Target, a bacterial ABC-three component systems C-terminal domain-containing protein: MLKKTNQNNANISGSKNKIIGGDDNSQTNNYLGSNGKLSSLFEKLKGSVDNSEEIEKISNNLKRYTTRRDTIGLEQKLINADKSYLYEDFAWLKQEFHKKLVYYQNYEPAQEIFAFILAIVLEKYINLIKPMLREGIAEREILATISNDVVKPILDLIESEGCDDIIGLSSTEIQGMFHYLTGNCHINWKV

Starting design, a 64-residue minibinder: MSYREFVDKFFEILEKKLGNYDEDMFKLAKRNEKYRVWLEEDIYMLERNGNKELAEELKKLLES

A model of the two together, with the target as the first chain:
Amino acid sequence: MLKKTNQNNANISGSKNKIIGGDDNSQTNNYLGSNGKLSSLFEKLKGSVDNSEEIEKISNNLKRYTTRRDTIGLEQKLINADKSYLYEDFAWLKQEFHKKLVYYQNYEPAQEIFAFILAIVLEKYINLIKPMLREGIAEREILATISNDVVKPILDLIESEGCDDIIGLSSTEIQGMFHYLTGNCHINWKV
Amino acid sequence: MSYREFVDKFFEILEKKLGNYDEDMFKLAKRNEKYRVWLEEDIYMLERNGNKELAEELKKLLES
Repeated sequence: MLKKTNQNNANISGSKNKIIGGDDNSQTNNYLGSNGKLSSLFEKLKGSVDNSEEIEKISNNLKRYTTRRDTIGLEQKLINADKSYLYEDFAWLKQEFHKKLVYYQNYEPAQEIFAFILAIVLEKYINLIKPMLREGIAEREILATISNDVVKPILDLIESEGCDDIIGLSSTEIQGMFHYLTGNCHINWKV
Repeated sequence: MSYREFVDKFFEILEKKLGNYDEDMFKLAKRNEKYRVWLEEDIYMLERNGNKELAEELKKLLES
């Protein structure tokens, strides 16, 4: 009983806010002691965009994903995997991400955001998708796994950290990252 | 102007203004006029994202 009296009387906001600092699920999501790196980068990005703080140099952290090594490109990789019928959809998704990359890459915080997420996408390809491809897992299951275990966790991360996502990284752009890495030699559909 | 001439100028403008363009979209657009709508959608996206000067230039190309 002792805690109830204090809590009830101290409820100033009266809405879904937590009484003390508004930390209830319905009233606040300011989780003290946890400012995610990704959310911090999005705040820096907003500041850089608002202040026109552009840079021309692409960092090494991003370059490792954007540098095209001796590759045959997205179309030929899909042809080699007997999946040319997927090319139109994958090229569209790749383009949606690529437009965001080109537009925002002149802001240093955006370079770090892209590098951070591309690293996650590549790690999940290497450790989850690539073994499934090697084992001959059916295409429908591969695509479902990309959706559920690559794309969705990244979207959930952006949401759970409360990111102010001015880039607009929807499922379209995150899927586009996967196909972008296919075109740049990191991902292959024939293993 | 012809559709093919439009595509070439569209991507020339993108290369000049952005320093790059999507090679697969260029290839698809050159192969089939059905992809014209994707280029038109790109113009609207550039405008929404605040790249209004580039979007306006591409709109003028579309209207010529």

The site is mostly helical. A stretch of the target from Tyr87 to Tyr103 mixes nonpolar surface (Ala91, Trp92, Val102) with charged and polar groups (Glu88, Lys94, Gln95, Glu96, Lys99). Target Leu74 and Glu75 extend the site, along with the loop residues Arg68 and Tyr107. The starting binder meets this surface mainly through helix 2, which faces Glu75, Tyr87 and Lys94, and helix 3, which runs from Glu88 to Tyr103 of the target. All structures and effects on binding described here come from computation, not measurement. Each step modifies the current lead, the best design up to that point.

## Step 1: N49E

N49E ranks about level with the starting design, which remains the current lead. In binder helix 3, Asn49 makes a backbone hydrogen bond to target Tyr103. Glu49 keeps this bond, as expected for a main-chain interaction, and also rests against the tyrosine, without evident benefit.

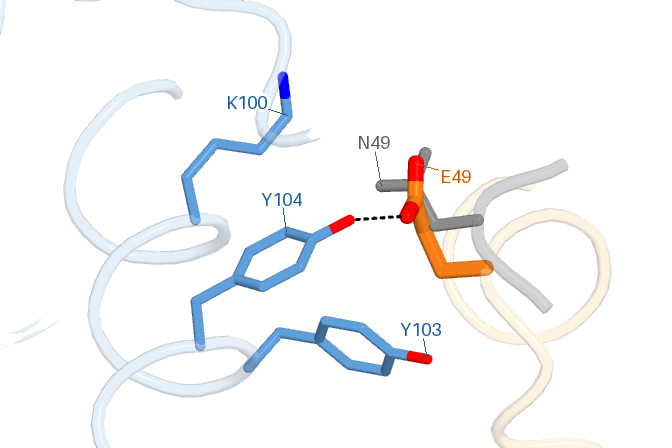
N49E near target Lys100, Tyr103 and Tyr104, with the old side chain gray, the new one orange and target residues blue. The close-ups each come from a single predicted structure, whose polar contacts are dashed; the description keeps to bonds found in a majority of the models.

## Step 2: W38I

W38I ranks far better and becomes the current lead. Trp38, in binder helix 3, lies against target Glu88 and Trp92, whereas the smaller isoleucine retains only Trp92. The binder shifts, bringing its Asp24, Lys27 and Leu28 against target Lys94, Tyr87 and Glu88, respectively. Binder Asp22 and Met25 draw away from target Gln95, and Asp24 from target Leu74. Removing the bulky indole plausibly lets helix 2 settle more favorably onto the site.

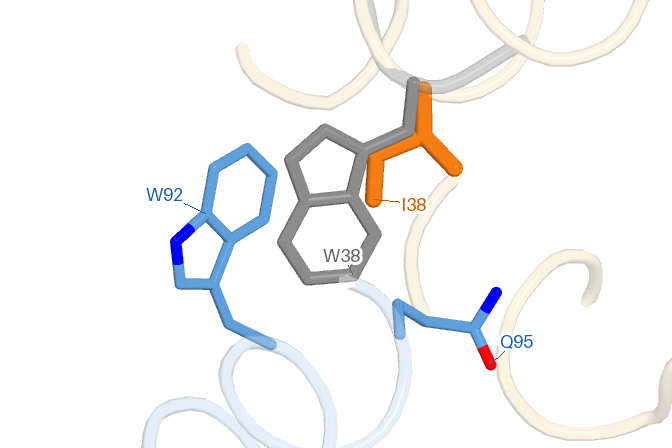
W38I with target Trp92 and Gln95, the old binder superposed on the new pose.

## Step 3: D24G

With D24G, the design ranks far worse than the current lead. Asp24, in binder helix 2, hydrogen-bonds to target Tyr87 and forms a salt bridge with Lys94, lying against both. Glycine holds no lasting contact, and the binder adopts a different pose. Loss of the carboxylate is a likely cause, and glycine's flexibility may also weaken the helix.

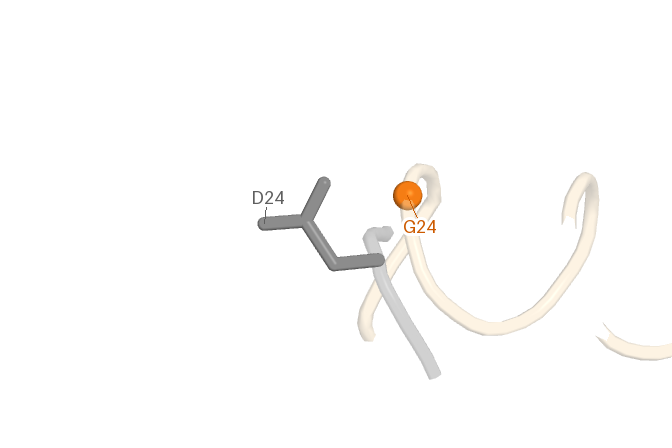
D24G, with the old binder superposed on the new pose and no target residue near enough to draw.

## Step 4: E41A

The replacement E41A ranks much worse. Glu41, in binder helix 3, lies against target Lys99 and pairs with its charge, although it also sits near the like-charged Glu96. Alanine gives up these interactions. As the binder shifts, its Lys27 and Arg31 lose packing against target Tyr87, while gains include a salt bridge from binder Lys34 to target Glu88. The pairing with Lys99 appears to outweigh any repulsion from Glu96.

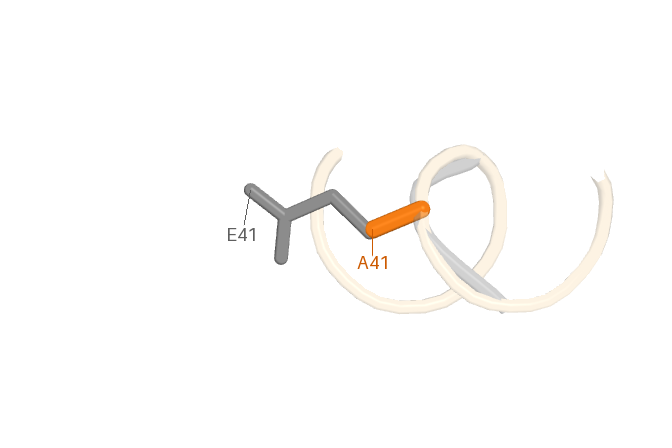
E41A, with the old binder overlaid on the new pose and no target residue within drawing range.

## Step 5: M45L

M45L ranks better and joins W38I in the current lead. Met45, in binder helix 3, contacts target Lys99 and Tyr103; leucine keeps both and adds Val102. Neighboring binder Tyr44 also comes to rest on Tyr103. In exchange, binder Arg31 loses its packing and salt bridge with target Glu88, and Ile38 loosens from target Trp92. The branched, less flexible leucine probably fits this nonpolar patch well enough to offset those losses.

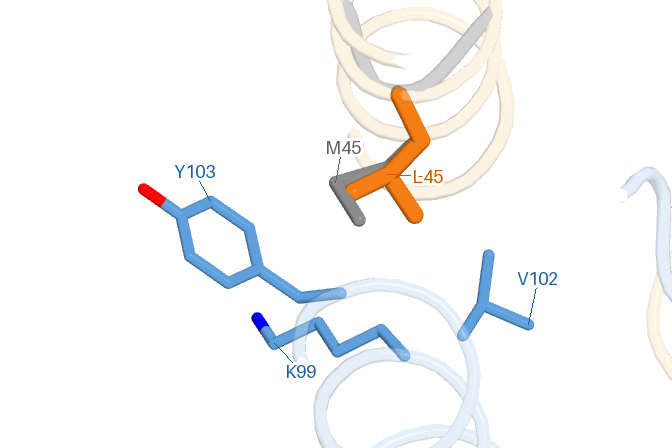
M45L with target Lys99, Val102 and Tyr103, the old binder superposed on the new pose.

## Step 6: Y21N

Y21N ranks far worse than the current lead. Neither side chain at this binder loop position, just before helix 2, engages the target consistently. The binder moves and its Met25 meets target Gln95, but the contacts do not explain the decline. The aromatic ring may support the loop's own shape.

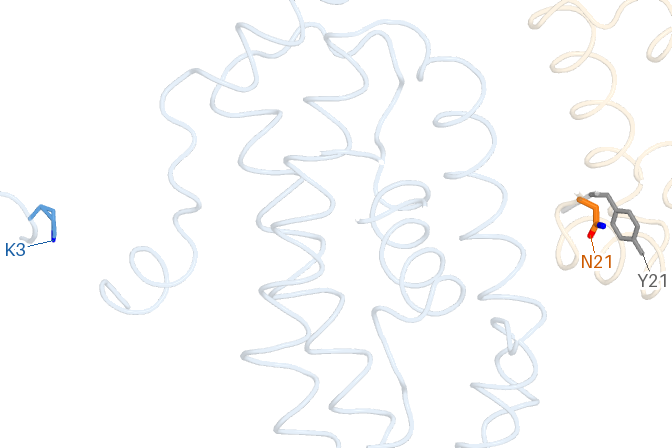
Y21N shown with target Lys3.

## Step 7: R31K

Introducing R31K makes the design rank much worse. Arg31, in binder helix 2, forms a salt bridge with target Glu75 and lies against Tyr87. Lysine sustains neither interaction, and the pose shifts. Positive charge alone seems insufficient: arginine reaches farther, and its flat guanidinium group suits both a carboxylate and an aromatic neighbor.

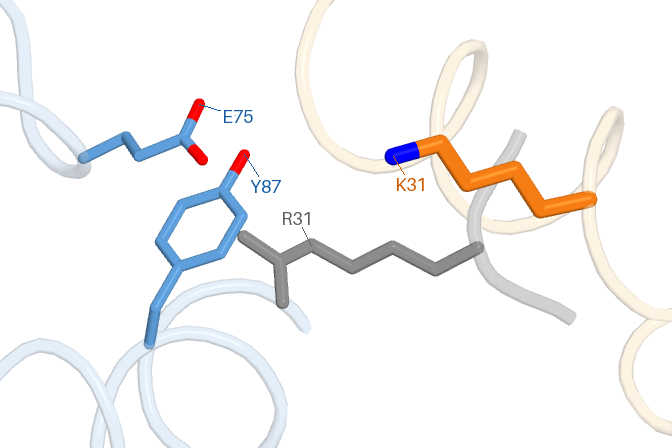
R31K beside target Glu75 and Tyr87.

## Step 8: L14F

L14F ranks far worse. Leu14, in binder helix 1, has no persistent target contact, and the phenylalanine variant cannot be placed reliably on the target. No direct contact accounts for this, although a larger, rigid ring could disturb packing between the binder's helices.

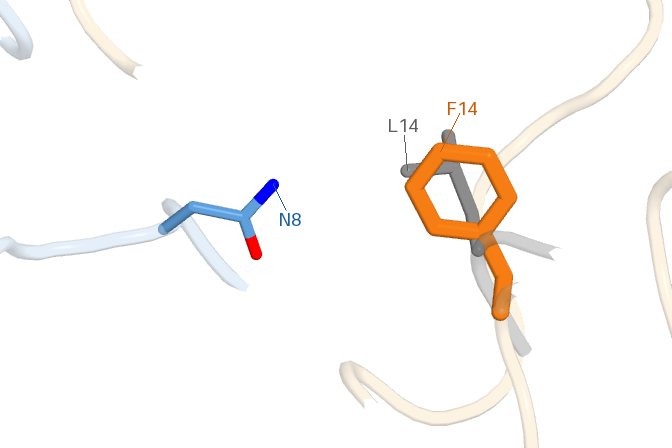
L14F with target Asn8, the variant superposed on the earlier design's pose.

## Step 9: L18E

The L18E variant ranks much worse. Binder Leu18, in helix 1, touches target Val102 in the starting design but has no stable target partner in the current lead. With glutamate, the binding pose becomes uncertain. The contacts offer no explanation; one possibility is that the fold poorly tolerates a charge at this hydrophobic position.

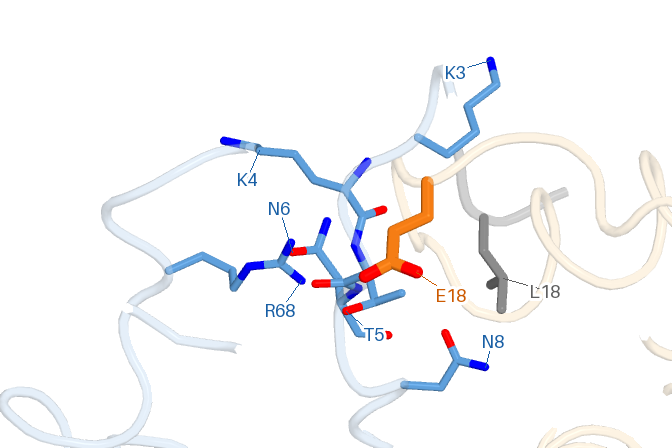
L18E overlaid on the earlier design's pose, with target residues including Lys3, Asn8 and Arg68.

## Step 10: L14Q

L14Q ranks far worse than the current lead. Binder Leu14 has no regular target contact to lose, yet glutamine leaves the model without a dependable pose. Since both an aromatic and a polar replacement fare poorly, helix 1 may rely on leucine's shape as well as its hydrophobicity.

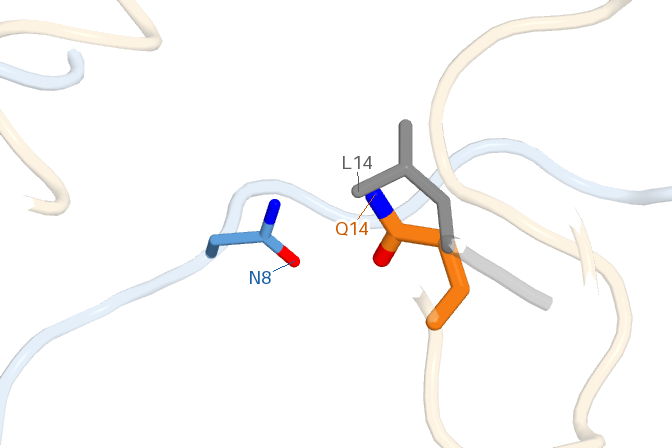
L14Q with target Asn8, the variant overlaid on the earlier design's pose.

## Step 11: D24G

D24G, now applied to the lead carrying M45L, again ranks far worse. Here binder Asp24 lies against target Leu74, Tyr87 and Lys94, with its hydrogen bond to Tyr87 and salt bridge to Lys94 intact. The glycine variant has no well-defined placement. The improvement in helix 3 apparently cannot compensate for removing this anchor from helix 2.

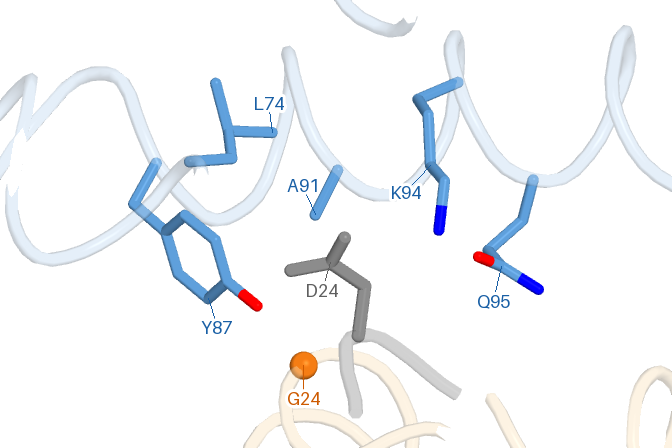
D24G superposed on the earlier design's pose, with target Leu74, Tyr87, Ala91, Lys94 and Gln95.

## Step 12: R31H

With R31H, the design ranks much worse. The binder shifts, and histidine replaces neither the salt bridge to target Glu75 nor the contact with Tyr87. Histidine is shorter than arginine and mostly uncharged at neutral pH. Together with the lysine result, this suggests that the position needs arginine's combination of reach, shape and charge.

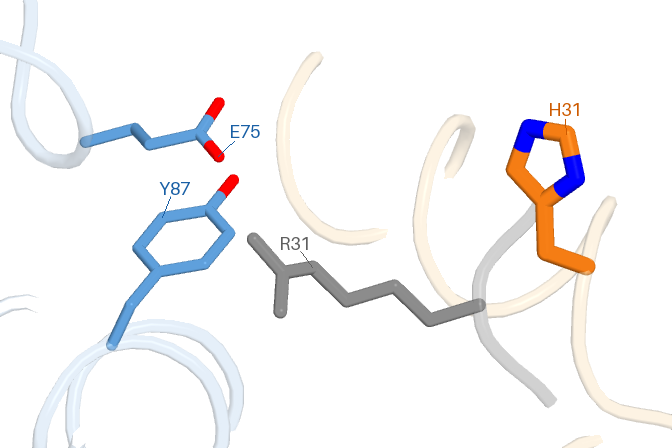
R31H beside target Glu75 and Tyr87.

## Step 13: M25F

M25F ranks far worse. Met25, in binder helix 2, only grazes target Gln95, and no trustworthy pose emerges for the phenylalanine variant. Such a light contact explains little, but flexible methionine may fit a space that cannot accept a rigid ring.

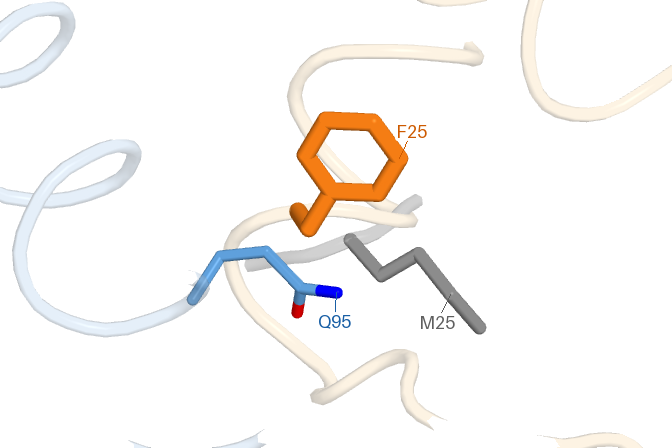
M25F shown with target Gln95.

## Step 14: L28F

The replacement L28F ranks much worse. Leu28, in binder helix 2, nestles against target Glu88, Ala91 and Trp92; with phenylalanine, the binder's placement is unresolved. The small Ala91 probably leaves a hollow between its larger neighbors that suits leucine but is too tight for an aromatic side chain.

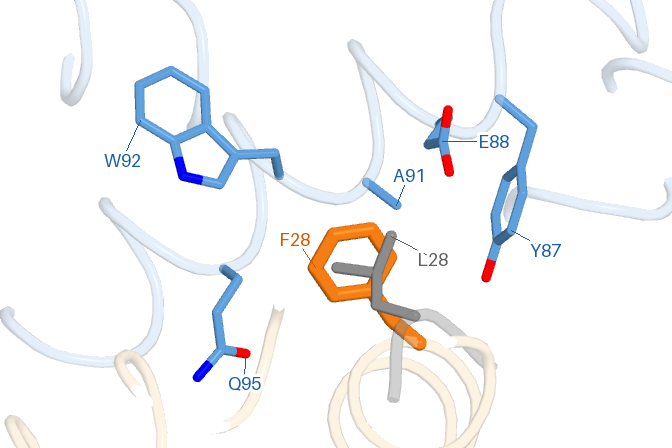
L28F among target Tyr87, Glu88, Ala91, Trp92 and Gln95.

## Step 15: I38H

I38H ranks far worse than the current lead. Binder Ile38 only brushes target Trp92 and Gln95, whereas histidine lies directly against Trp92. The shifted pose adds contacts, including a salt bridge from binder Asp42 to target Lys99. However, binder Lys27 and Arg31 lose their packing against target Tyr87, as does Tyr44 against target Tyr103. Both histidine and tryptophan trail isoleucine here, suggesting that a ring hinders seating elsewhere along the interface.

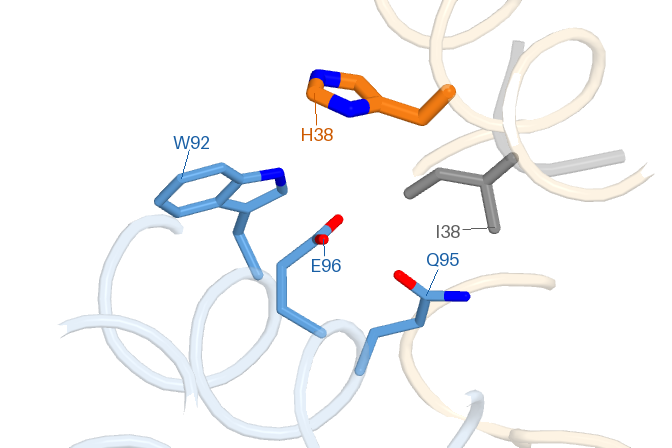
I38H near target Trp92, Gln95 and Glu96.

## Step 16: E23A

The E23A variant ranks much worse. Glu23, at the start of binder helix 2, forms a salt bridge with target Arg68, while alanine makes no sustained target contact. With the pose otherwise preserved, the missing charge pair is the simplest explanation.

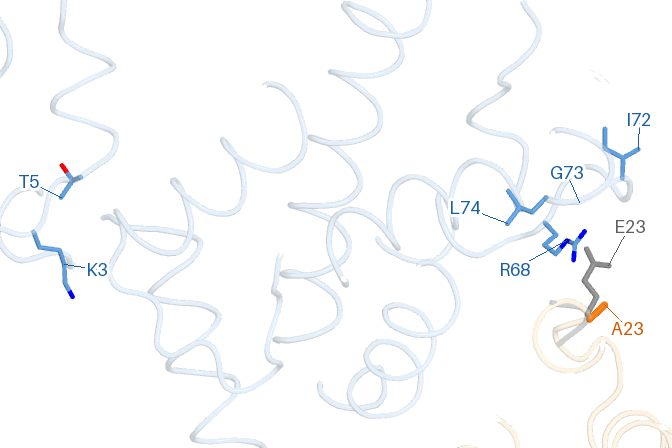
E23A with target residues including Arg68, Ile72, Gly73 and Leu74.

## Step 17: E23P

E23P ranks far worse. Proline only skims target Arg68 and cannot replace the salt bridge. As the binder moves, its Leu18, Met25 and Asp42 gain contacts with target Val102, Gln95 and Lys99, respectively, and its Glu41 leaves the vicinity of target Glu96. Binder Lys27 and Arg31, however, lose their packing against target Tyr87. As with alanine, losing the acidic partner for Arg68 probably contributes.

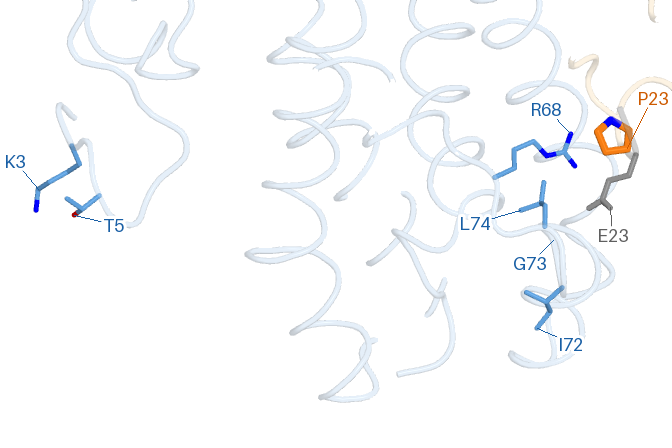
E23P with target residues including Arg68, Ile72, Gly73 and Leu74.

## Step 18: N49Y

With N49Y, the design ranks much worse. In the current lead, binder Asn49 makes only glancing contact with target Val102. Tyrosine lies against target Tyr103 and hydrogen-bonds to its backbone, while the binder shifts and its Asp42 meets target Lys99. These gains do not explain the decline, though accommodating the large ring may displace the binder from a more favorable pose.

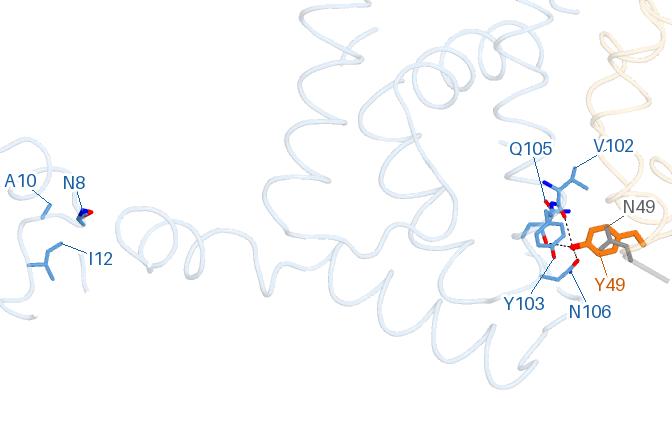
N49Y with target residues including Val102, Tyr103, Gln105 and Asn106.

## The final design and the target's preferences

The best design carries W38I/M45L, ranks far better than the start and has a confidently predicted interface.

Final sequence: MSYREFVDKFFEILEKKLGNYDEDMFKLAKRNEKYRVILEEDIYLLERNGNKELAEELKKLLES

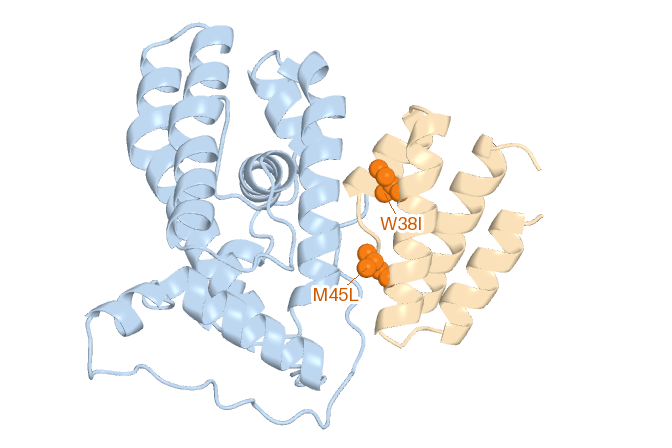
The final complex, with the target pale blue, the binder pale orange and the W38I/M45L side chains as orange spheres.

Along binder helix 2 and the preceding loop, the predictions favor closely matched charges. Glu23 pairs with target Arg68, Asp22 and Asp24 with target Lys94, and Lys27 and Arg31 with target Glu75. Binder Asp24, Lys27 and Arg31 also gather around target Tyr87, while Leu28 supplies a medium-sized aliphatic group against target Ala91 and Trp92.

Along binder helix 3, they favor branched aliphatic side chains: isoleucine at 38, and leucine at 45 against target Lys99, Val102 and Tyr103. Glutamate at 41 provides a partner for target Lys99. Binder Tyr35 meets target Glu88 and Trp92, Tyr44 meets target Tyr103, and Arg48 hydrogen-bonds to target Tyr107 and the Tyr103 backbone. These three positions, like Asp22 and Lys27, are untested by replacement.

The predictions disfavor removing the acids at binder positions 23, 24 and 41, exchanging Arg31 even for lysine, and placing aromatic rings at 25, 28, 38 or 49, even where a ring adds contacts. They also favor retaining Leu14, Leu18 and Tyr21, which lack persistent target contacts in the final design but may hold the binding helices in place.